Target, a four-helix bundle protein: MPAVRSYRDLKVWQHAMDLTVVVYELTRSFPRDEQYGLTSQVRRSVVSVAANIAEGYGRSTKPAYLNFLRIAQGSLKETETHLILASRLSNCDEAVVTELLSQTDERGRMLRGLIVSLEAHTSH

Starting antibody Fv, with VH and VL each numbered sequentially: VH: QVQLVQSGAEVKKPGASVKVSCKAFGYTYTGLRAHWVRQAPGQGLEWVGWIIPGNGNTNYAQKFQGRVTMTRDTSISTAYMELSRLRSDDTAVYYCARPRPYSPTAAIWGQGTMVTVSS VL: DIQMTQSPSSVSASVGDRVTIACRASESINGFLNWYQQRPGKAPQLLIYAADKLQSGVPSRFSGSGSGTDFTLTINSLQPEDFATYYCQQYYDYPWTFGGGTKLEIK

This is the structural model for those sequences.
Amino acid sequence: MPAVRSYRDLKVWQHAMDLTVVVYELTRSFPRDEQYGLTSQVRRSVVSVAANIAEGYGRSTKPAYLNFLRIAQGSLKETETHLILASRLSNCDEAVVTELLSQTDERGRMLRGLIVSLEAHTSH
Amino acid sequence: QVQLVQSGAEVKKPGASVKVSCKAFGYTYTGLRAHWVRQAPGQGLEWVGWIIPGNGNTNYAQKFQGRVTMTRDTSISTAYMELSRLRSDDTAVYYCARPRPYSPTAAIWGQGTMVTVSS
Amino acid sequence: DIQMTQSPSSVSASVGDRVTIACRASESINGFLNWYQQRPGKAPQLLIYAADKLQSGVPSRFSGSGSGTDFTLTINSLQPEDFATYYCQQYYDYPWTFGGGTKLEIK
């Protein structure tokens, strides 16, 4: 009986989804005049992290997979930038953002580890 | 501040069921998981499962599958854990735990509910 | 399931000492590791998350390190209030699993 394999089995995807939920909960407290500004921007970028991991997993070649994982890295850095900005604009406490950035850093390390692992198999 | 308050201690006979409640004060995040963890007297910590209050989705440790049911009432910010067909080795303190709003870690714990199963 | 092996099971130390507690995962959990302190009769309290990040309000004499499978909790300059049981816990995958605990006794 073969195991069903899916991007949903990827730990990096699962943890990216958890981060997405956290960012959505945080941004519910942002001022209403950010609804189409910073709130929209950070939600879009954090959703893109998990979405690009899933997209890459569905590609038929390792170079295509790696490309989407690197796009996910970019989306994660964009998310970090928006969170720092939210703190500087007083949309959330600096302590809250500091804790959340430690979570994005851990996801970033996990994603880089996957990329390095895939690149190592390509070298032979 | 955020506080989780659990229902009081229970004494049960083998074969009975128990339902433990966990009410959250100052915690409005229905998309974050509510976890249940137990600790038998003098023993370590054992994860029972989680529920997402917003949609009712659950995940149970295999050991409890078929005996545990987790539910919620979001109108009173309360999660529930029911354990059926109790055995003496179900005697434990049952904790609810929730992440802080901006972290997936279990940083907020209820005071615990002692469940004693004795014949 | 990911097994968490914690050592030692107990340690006796004096106020001012440095204490190190080890935790080993049966497979890589990256840095998805918590450390908890539990005083008798109380719920666990989070000390360290993400292997090495100090929870807000926790004294800086606590620190965590490690990645992958091998982790440590260090208490520098042990204080009388540090008498407790300490647990590691992985949150990389479900089910969540905990180490067996380390009881810290102060001489």

All structures and effects on binding below are a prediction model's informed guesses, not measurements.

VL N30 only grazes target E106 and M110. Does VL N30M compromise recognition of the target?

Result: Yes, predicted recognition suffers, and the starting design remains the current lead. The variant cannot be placed reliably on the target, so its contacts offer no explanation.

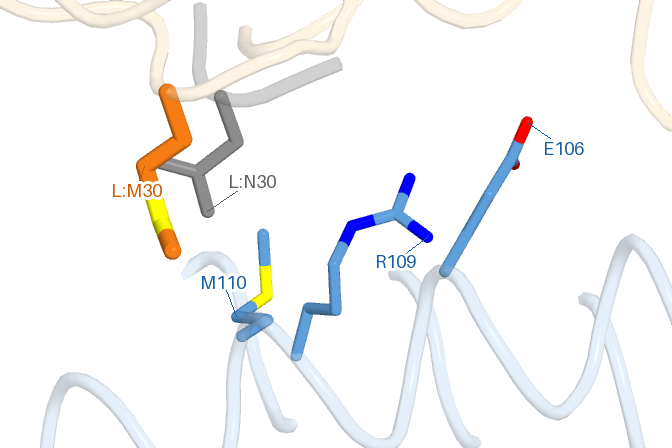
VL N30M is shown near target E106, R109 and M110, with the old side chain gray, the new one orange and target residues blue. Only one of the repeated predictions is pictured each time, with dashes for its possible hydrogen bonds; the text goes by what most predictions agree on, which may be fewer bonds.

VH L32 rests against target V21. Does VH L32A strengthen the binder's hold?

Result: No, predicted binding gets weaker. No dependable pose emerges, but alanine is probably too short to keep leucine's hydrophobic contact.

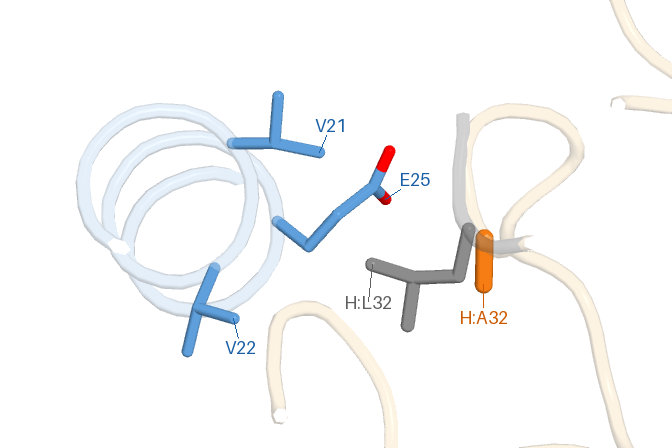
VH L32A is overlaid on the earlier pose, near target V21, V22 and E25.

VH P104, in CDR-H3, lies against target Q103. After VH P104D, does binding go down?

Result: No, predicted binding rises sharply, and this variant becomes the current lead. The aspartate forms a salt bridge with target R107, while the backbones of VH G31 and Y102 gain hydrogen bonds to target E25 and Q103, respectively. Engaging the arginine likely helps, and removing a rigid proline may let the loop settle.

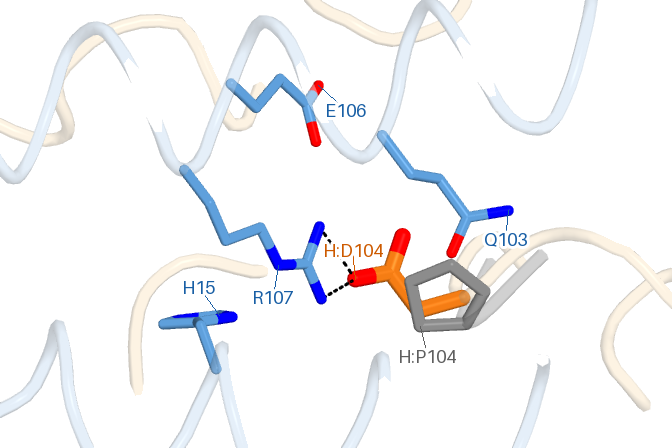
VH P104D is shown with target H15, Q103, E106 and R107.

VH Y102 touches target L26 and V96, and its backbone hydrogen-bonds to target Q103; VL P95 has no lasting target contact. Does VH Y102F + VL P95D push affinity up or down?

Result: Up, in the prediction, and both substitutions join the current lead. VH F102 contacts target E25, L26 and V96, while VL D95 makes no steady contact. VL Y94 gains a hydrogen bond to the backbone of target Q14, though VL D93 loses its salt bridge with target K11. Phenylalanine may better suit this largely nonpolar patch, but neither substitution can be credited alone.

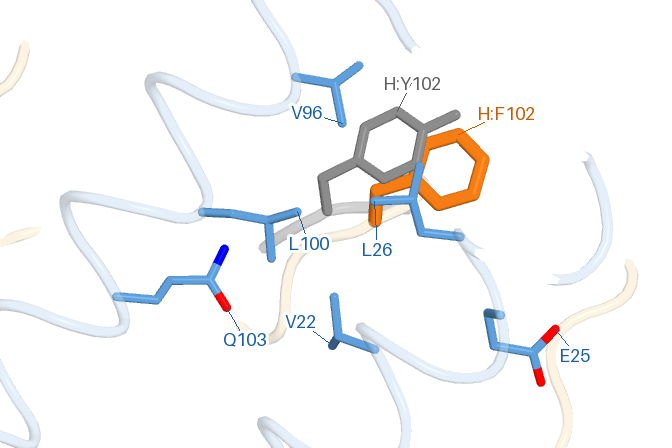
VH Y102F is shown with target E25, L26, V96 and Q103.

VH D104 pairs with target R107 but sits near the like charge of target D18; VL N30 skims target E106, R109 and M110. What does VH D104F + VL N30D do to binding?

Result: Nothing notable; predicted binding holds steady, and the current lead stays. VH F104 nestles against target D18, L19, V22, Q103 and R107, while VL D30 just brushes target M110. Broad packing may make up for the lost salt bridge, although the second substitution clouds the comparison.

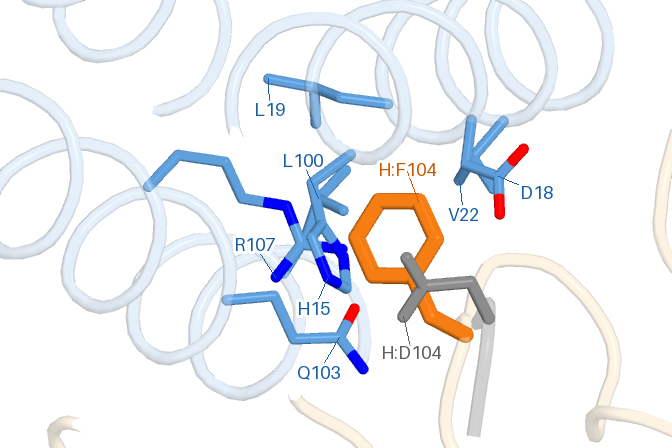
VH D104F is shown with target D18, L19, V22, Q103 and R107.

VH S103 hydrogen-bonds to target E99. Does VH S103K compromise recognition?

Result: Yes, modelled recognition is poorer. The lysine forms a salt bridge with target E99, but VL Y94 loses its bond to the backbone of target Q14. The new charge pair may not repay the cost of confining a long, flexible side chain.

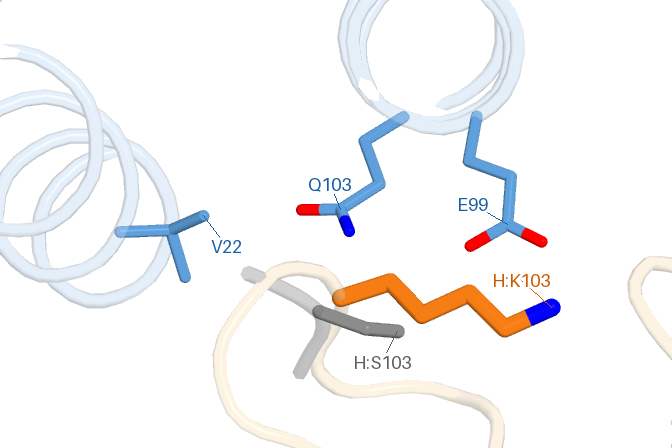
VH S103K is shown with target V22, E99 and Q103.

VH G31 scarcely reaches target V21. VL F32 covers target H15, E106 and M110, and VL Y92 meets target K11 and M110, with its backbone bonded to target H15. Does VH G31I + VL F32N + VL Y92H tighten the binder's grip?

Result: No, predicted binding is far weaker, and the antibody adopts a different pose. VH I31 now meets target D18, V22 and Q103, VL N32 bonds to the backbone of target R28, and VL H92 touches target S29. Losing both aromatic rings may unseat VL, or the added bulk in VH may force the move.

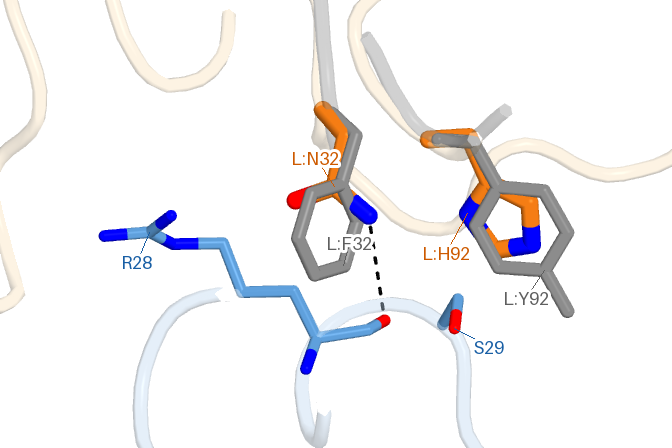
VL F32N and VL Y92H are shown near target R28 and S29, with the old binder overlaid on the new pose.

VL Y94 packs against and hydrogen-bonds to target Q14, H15 and D18. VL N30 lightly touches target E106, R109 and M110, and VL W96 has no steady target contact. Does VL N30D + VL Y94S + VL W96S move affinity up or down?

Result: Down, by a large predicted margin. Neither serine holds a target contact, and VL D30 only grazes target M110. Losing the tyrosine's network is a plausible cause, though the tryptophan may also support the loop from within.

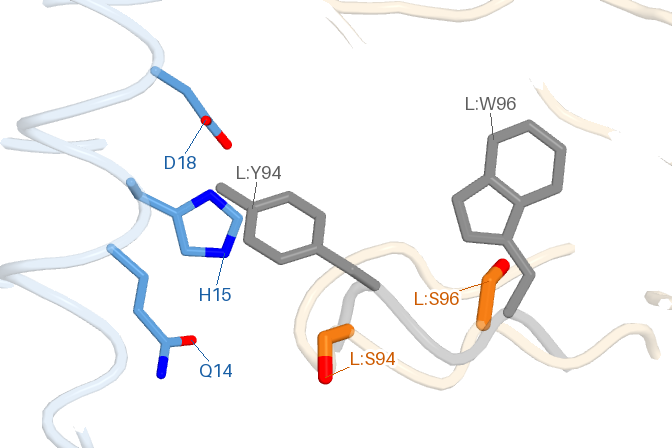
VL Y94S and VL W96S are shown with target Q14, H15 and D18.

VH S103 bonds to target E99, VL D93 leans on target K11, and VL Y94 engages target Q14, H15 and D18. What does VH S103Y + VL D93Y + VL Y94N do to binding?

Result: It greatly weakens predicted binding. With no trustworthy pose, the cause is uncertain, but this variant again removes the ring at VL 94.

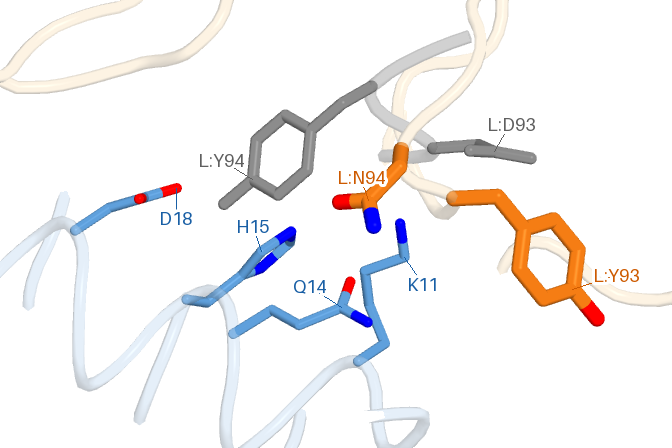
VL Y94N and VL D93Y are shown with target K11, Q14, H15 and D18.

VL F32 lies across target H15, E106 and M110. Does VL F32S compromise recognition?

Result: No, predicted recognition is essentially unaffected, and the current lead is kept. The serine hydrogen-bonds to target E106, and VL Y91 gains contact with the same glutamate. These contacts may offset the missing ring, which appears dispensable.

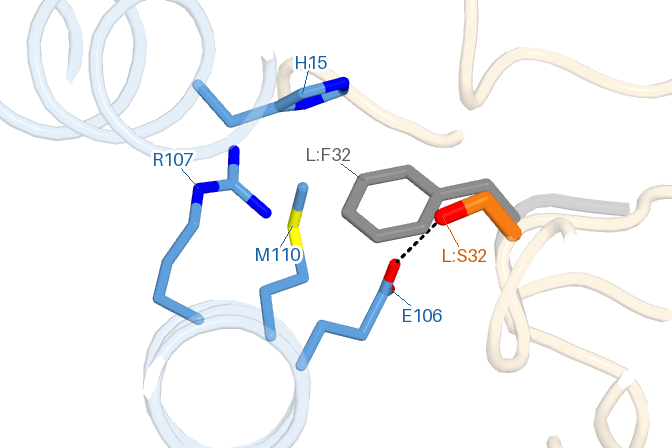
VL F32S is shown with target H15, E106, R107 and M110.

VH D104 bridges to target R107 close to target D18, VL F32 contacts target H15, E106 and M110, and framework residue VL Y49 rests on target E99. Does VH D104W + VL F32G + VL Y49K strengthen the binder's hold?

Result: Yes, predicted binding strengthens, and all three substitutions enter the current lead. VH W104 spans target D18, L19, V22, L100, Q103 and R107, and VH T105 gains a hydrogen bond to target Q103. VL K49 forms a salt bridge with target E99, which loses its bonds to VH R100 and S103, while VL G32 hardly reaches target E106. The large ring probably fills space between the helices and removes a charge repulsion, but its share of the gain is not isolated.

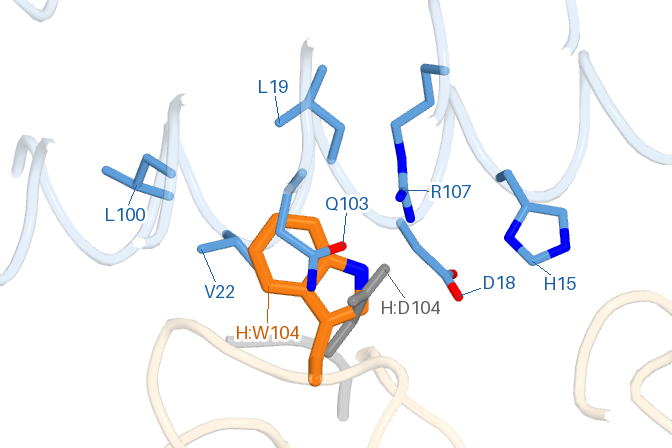
VH D104W is shown with target D18, L19, V22, L100, Q103 and R107.

VL Y91 hydrogen-bonds to target E106, VL D93 touches target K11, and VL Y94 engages target Q14, H15 and D18. Does VL Y91L + VL D93R + VL Y94R send affinity up or down?

Result: Steeply down, as computed. No reliable pose is available to show why. Two tyrosines are lost, and the added positive charges may be unwelcome near target K11.

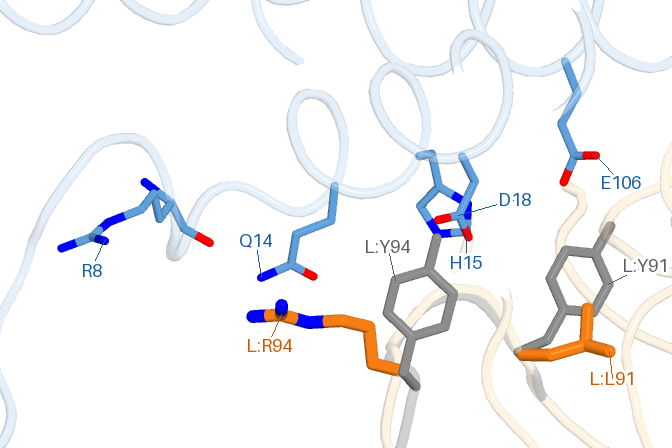
VL Y94R and VL Y91L are overlaid on the earlier pose, near target R8, Q14, H15, D18 and E106.

VH L32 sits against target D18 and V21, and VH F102 against target L26 and V96. What does VH L32R + VH F102L do to binding?

Result: It weakens modelled binding severely. VH R32 gains a salt bridge with target E25, but VH L102 reaches only target V96. VH Y29 also loses touch with target V22, and VH W104 with target L100. The lost hydrophobic packing seems to outweigh the new charge pair.

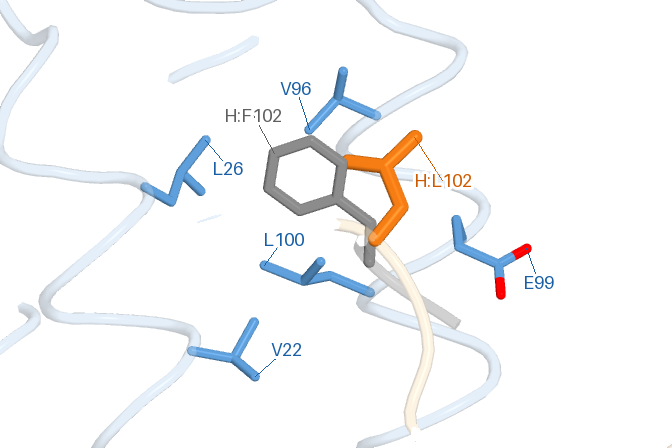
VH F102L is shown with target V22, L26, V96 and L100.

VH S103 skims target E99 and Q103, VH W104 covers the patch around target L19, V22 and L100, and VH T105 bonds to target Q103. Does VH S103H + VH W104T + VH T105S compromise recognition?

Result: Yes, predicted recognition declines. VH H103 hydrogen-bonds to target S102, and VH T104 to target Q103 and R107, while VH S105 merely brushes target E106. VL K49 loses its salt bridge. The new polar bonds probably cannot replace tryptophan's buried surface, though all three substitutions may contribute.

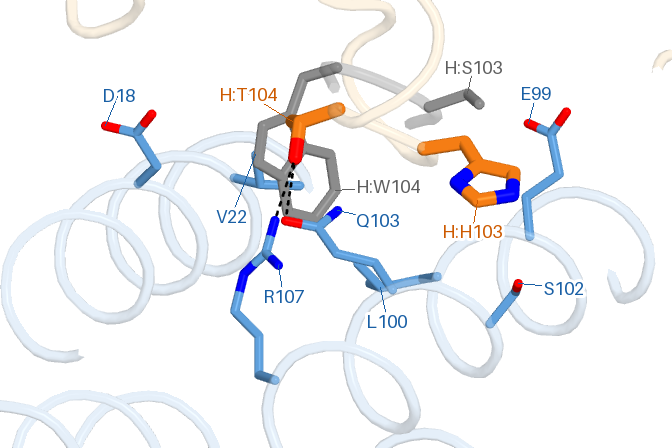
VH W104T and VH S103H are shown with target V22, L100, S102, Q103 and R107.

VH Y29 lies on target V22 and E25, while VL Y94 rests against target Q14 and H15 and hydrogen-bonds to target H15 and D18. Does VH Y29R + VL Y94F strengthen the binder's hold?

Result: No, predicted binding stays roughly where it was, and the current lead stands. VH R29 forms a salt bridge with target E25, and VL F94 keeps the packing without the hydrogen bonds. The ring may matter more than its hydroxyl, unless the new salt bridge masks a loss.

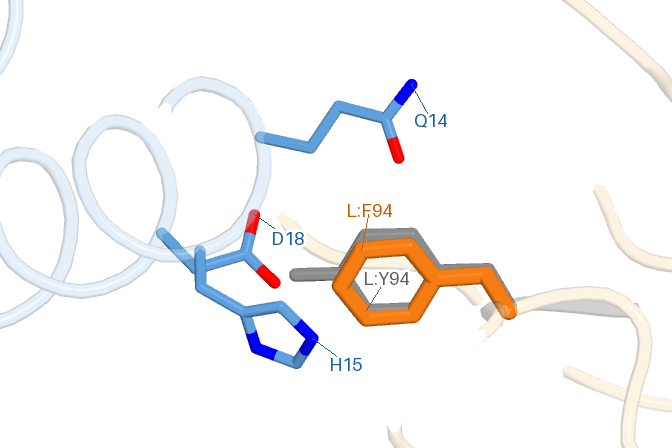
VL Y94F is shown with target Q14, H15 and D18.

The best design carries VH Y102F + VH P104W + VL F32G + VL Y49K + VL P95D. Its interface is modelled with confidence, and it is predicted to bind far better than the start.

Final sequence: VH: QVQLVQSGAEVKKPGASVKVSCKAFGYTYTGLRAHWVRQAPGQGLEWVGWIIPGNGNTNYAQKFQGRVTMTRDTSISTAYMELSRLRSDDTAVYYCARPRPFSWTAAIWGQGTMVTVSS VL: DIQMTQSPSSVSASVGDRVTIACRASESINGGLNWYQQRPGKAPQLLIKAADKLQSGVPSRFSGSGSGTDFTLTINSLQPEDFATYYCQQYYDYDWTFGGGTKLEIK

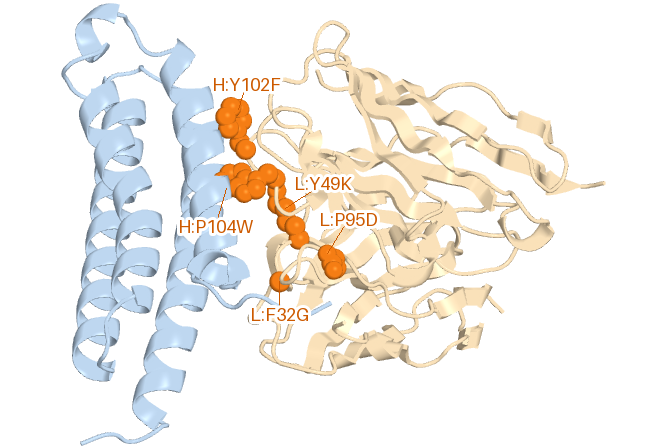
The final complex is shown with the target pale blue, the binder pale orange and side chains that differ from the start as orange spheres.

The predictions favor a hydrophobic center in CDR-H3: phenylalanine at VH 102 against target L26 and V96, and tryptophan at VH 104 reaching target L19, V22 and L100. Aspartate at VH 104 also does far better than proline. Beside this center, they favor leucine at VH 32 on target V21. The best design surrounds it with polar partners: VH R33 for target D18, VH T105 for target Q103, and VL K49 for target E99.

In CDR-L3, the predictions favor an aromatic ring at VL 94 against target Q14 and H15, and keeping VL Y91 and Y92, although this evidence comes from combined substitutions. VL 32 can be small. They argue against methionine at VL 30, lysine at VH 103, and giving up well-packed rings or leucine merely to add a salt bridge or hydrogen bond.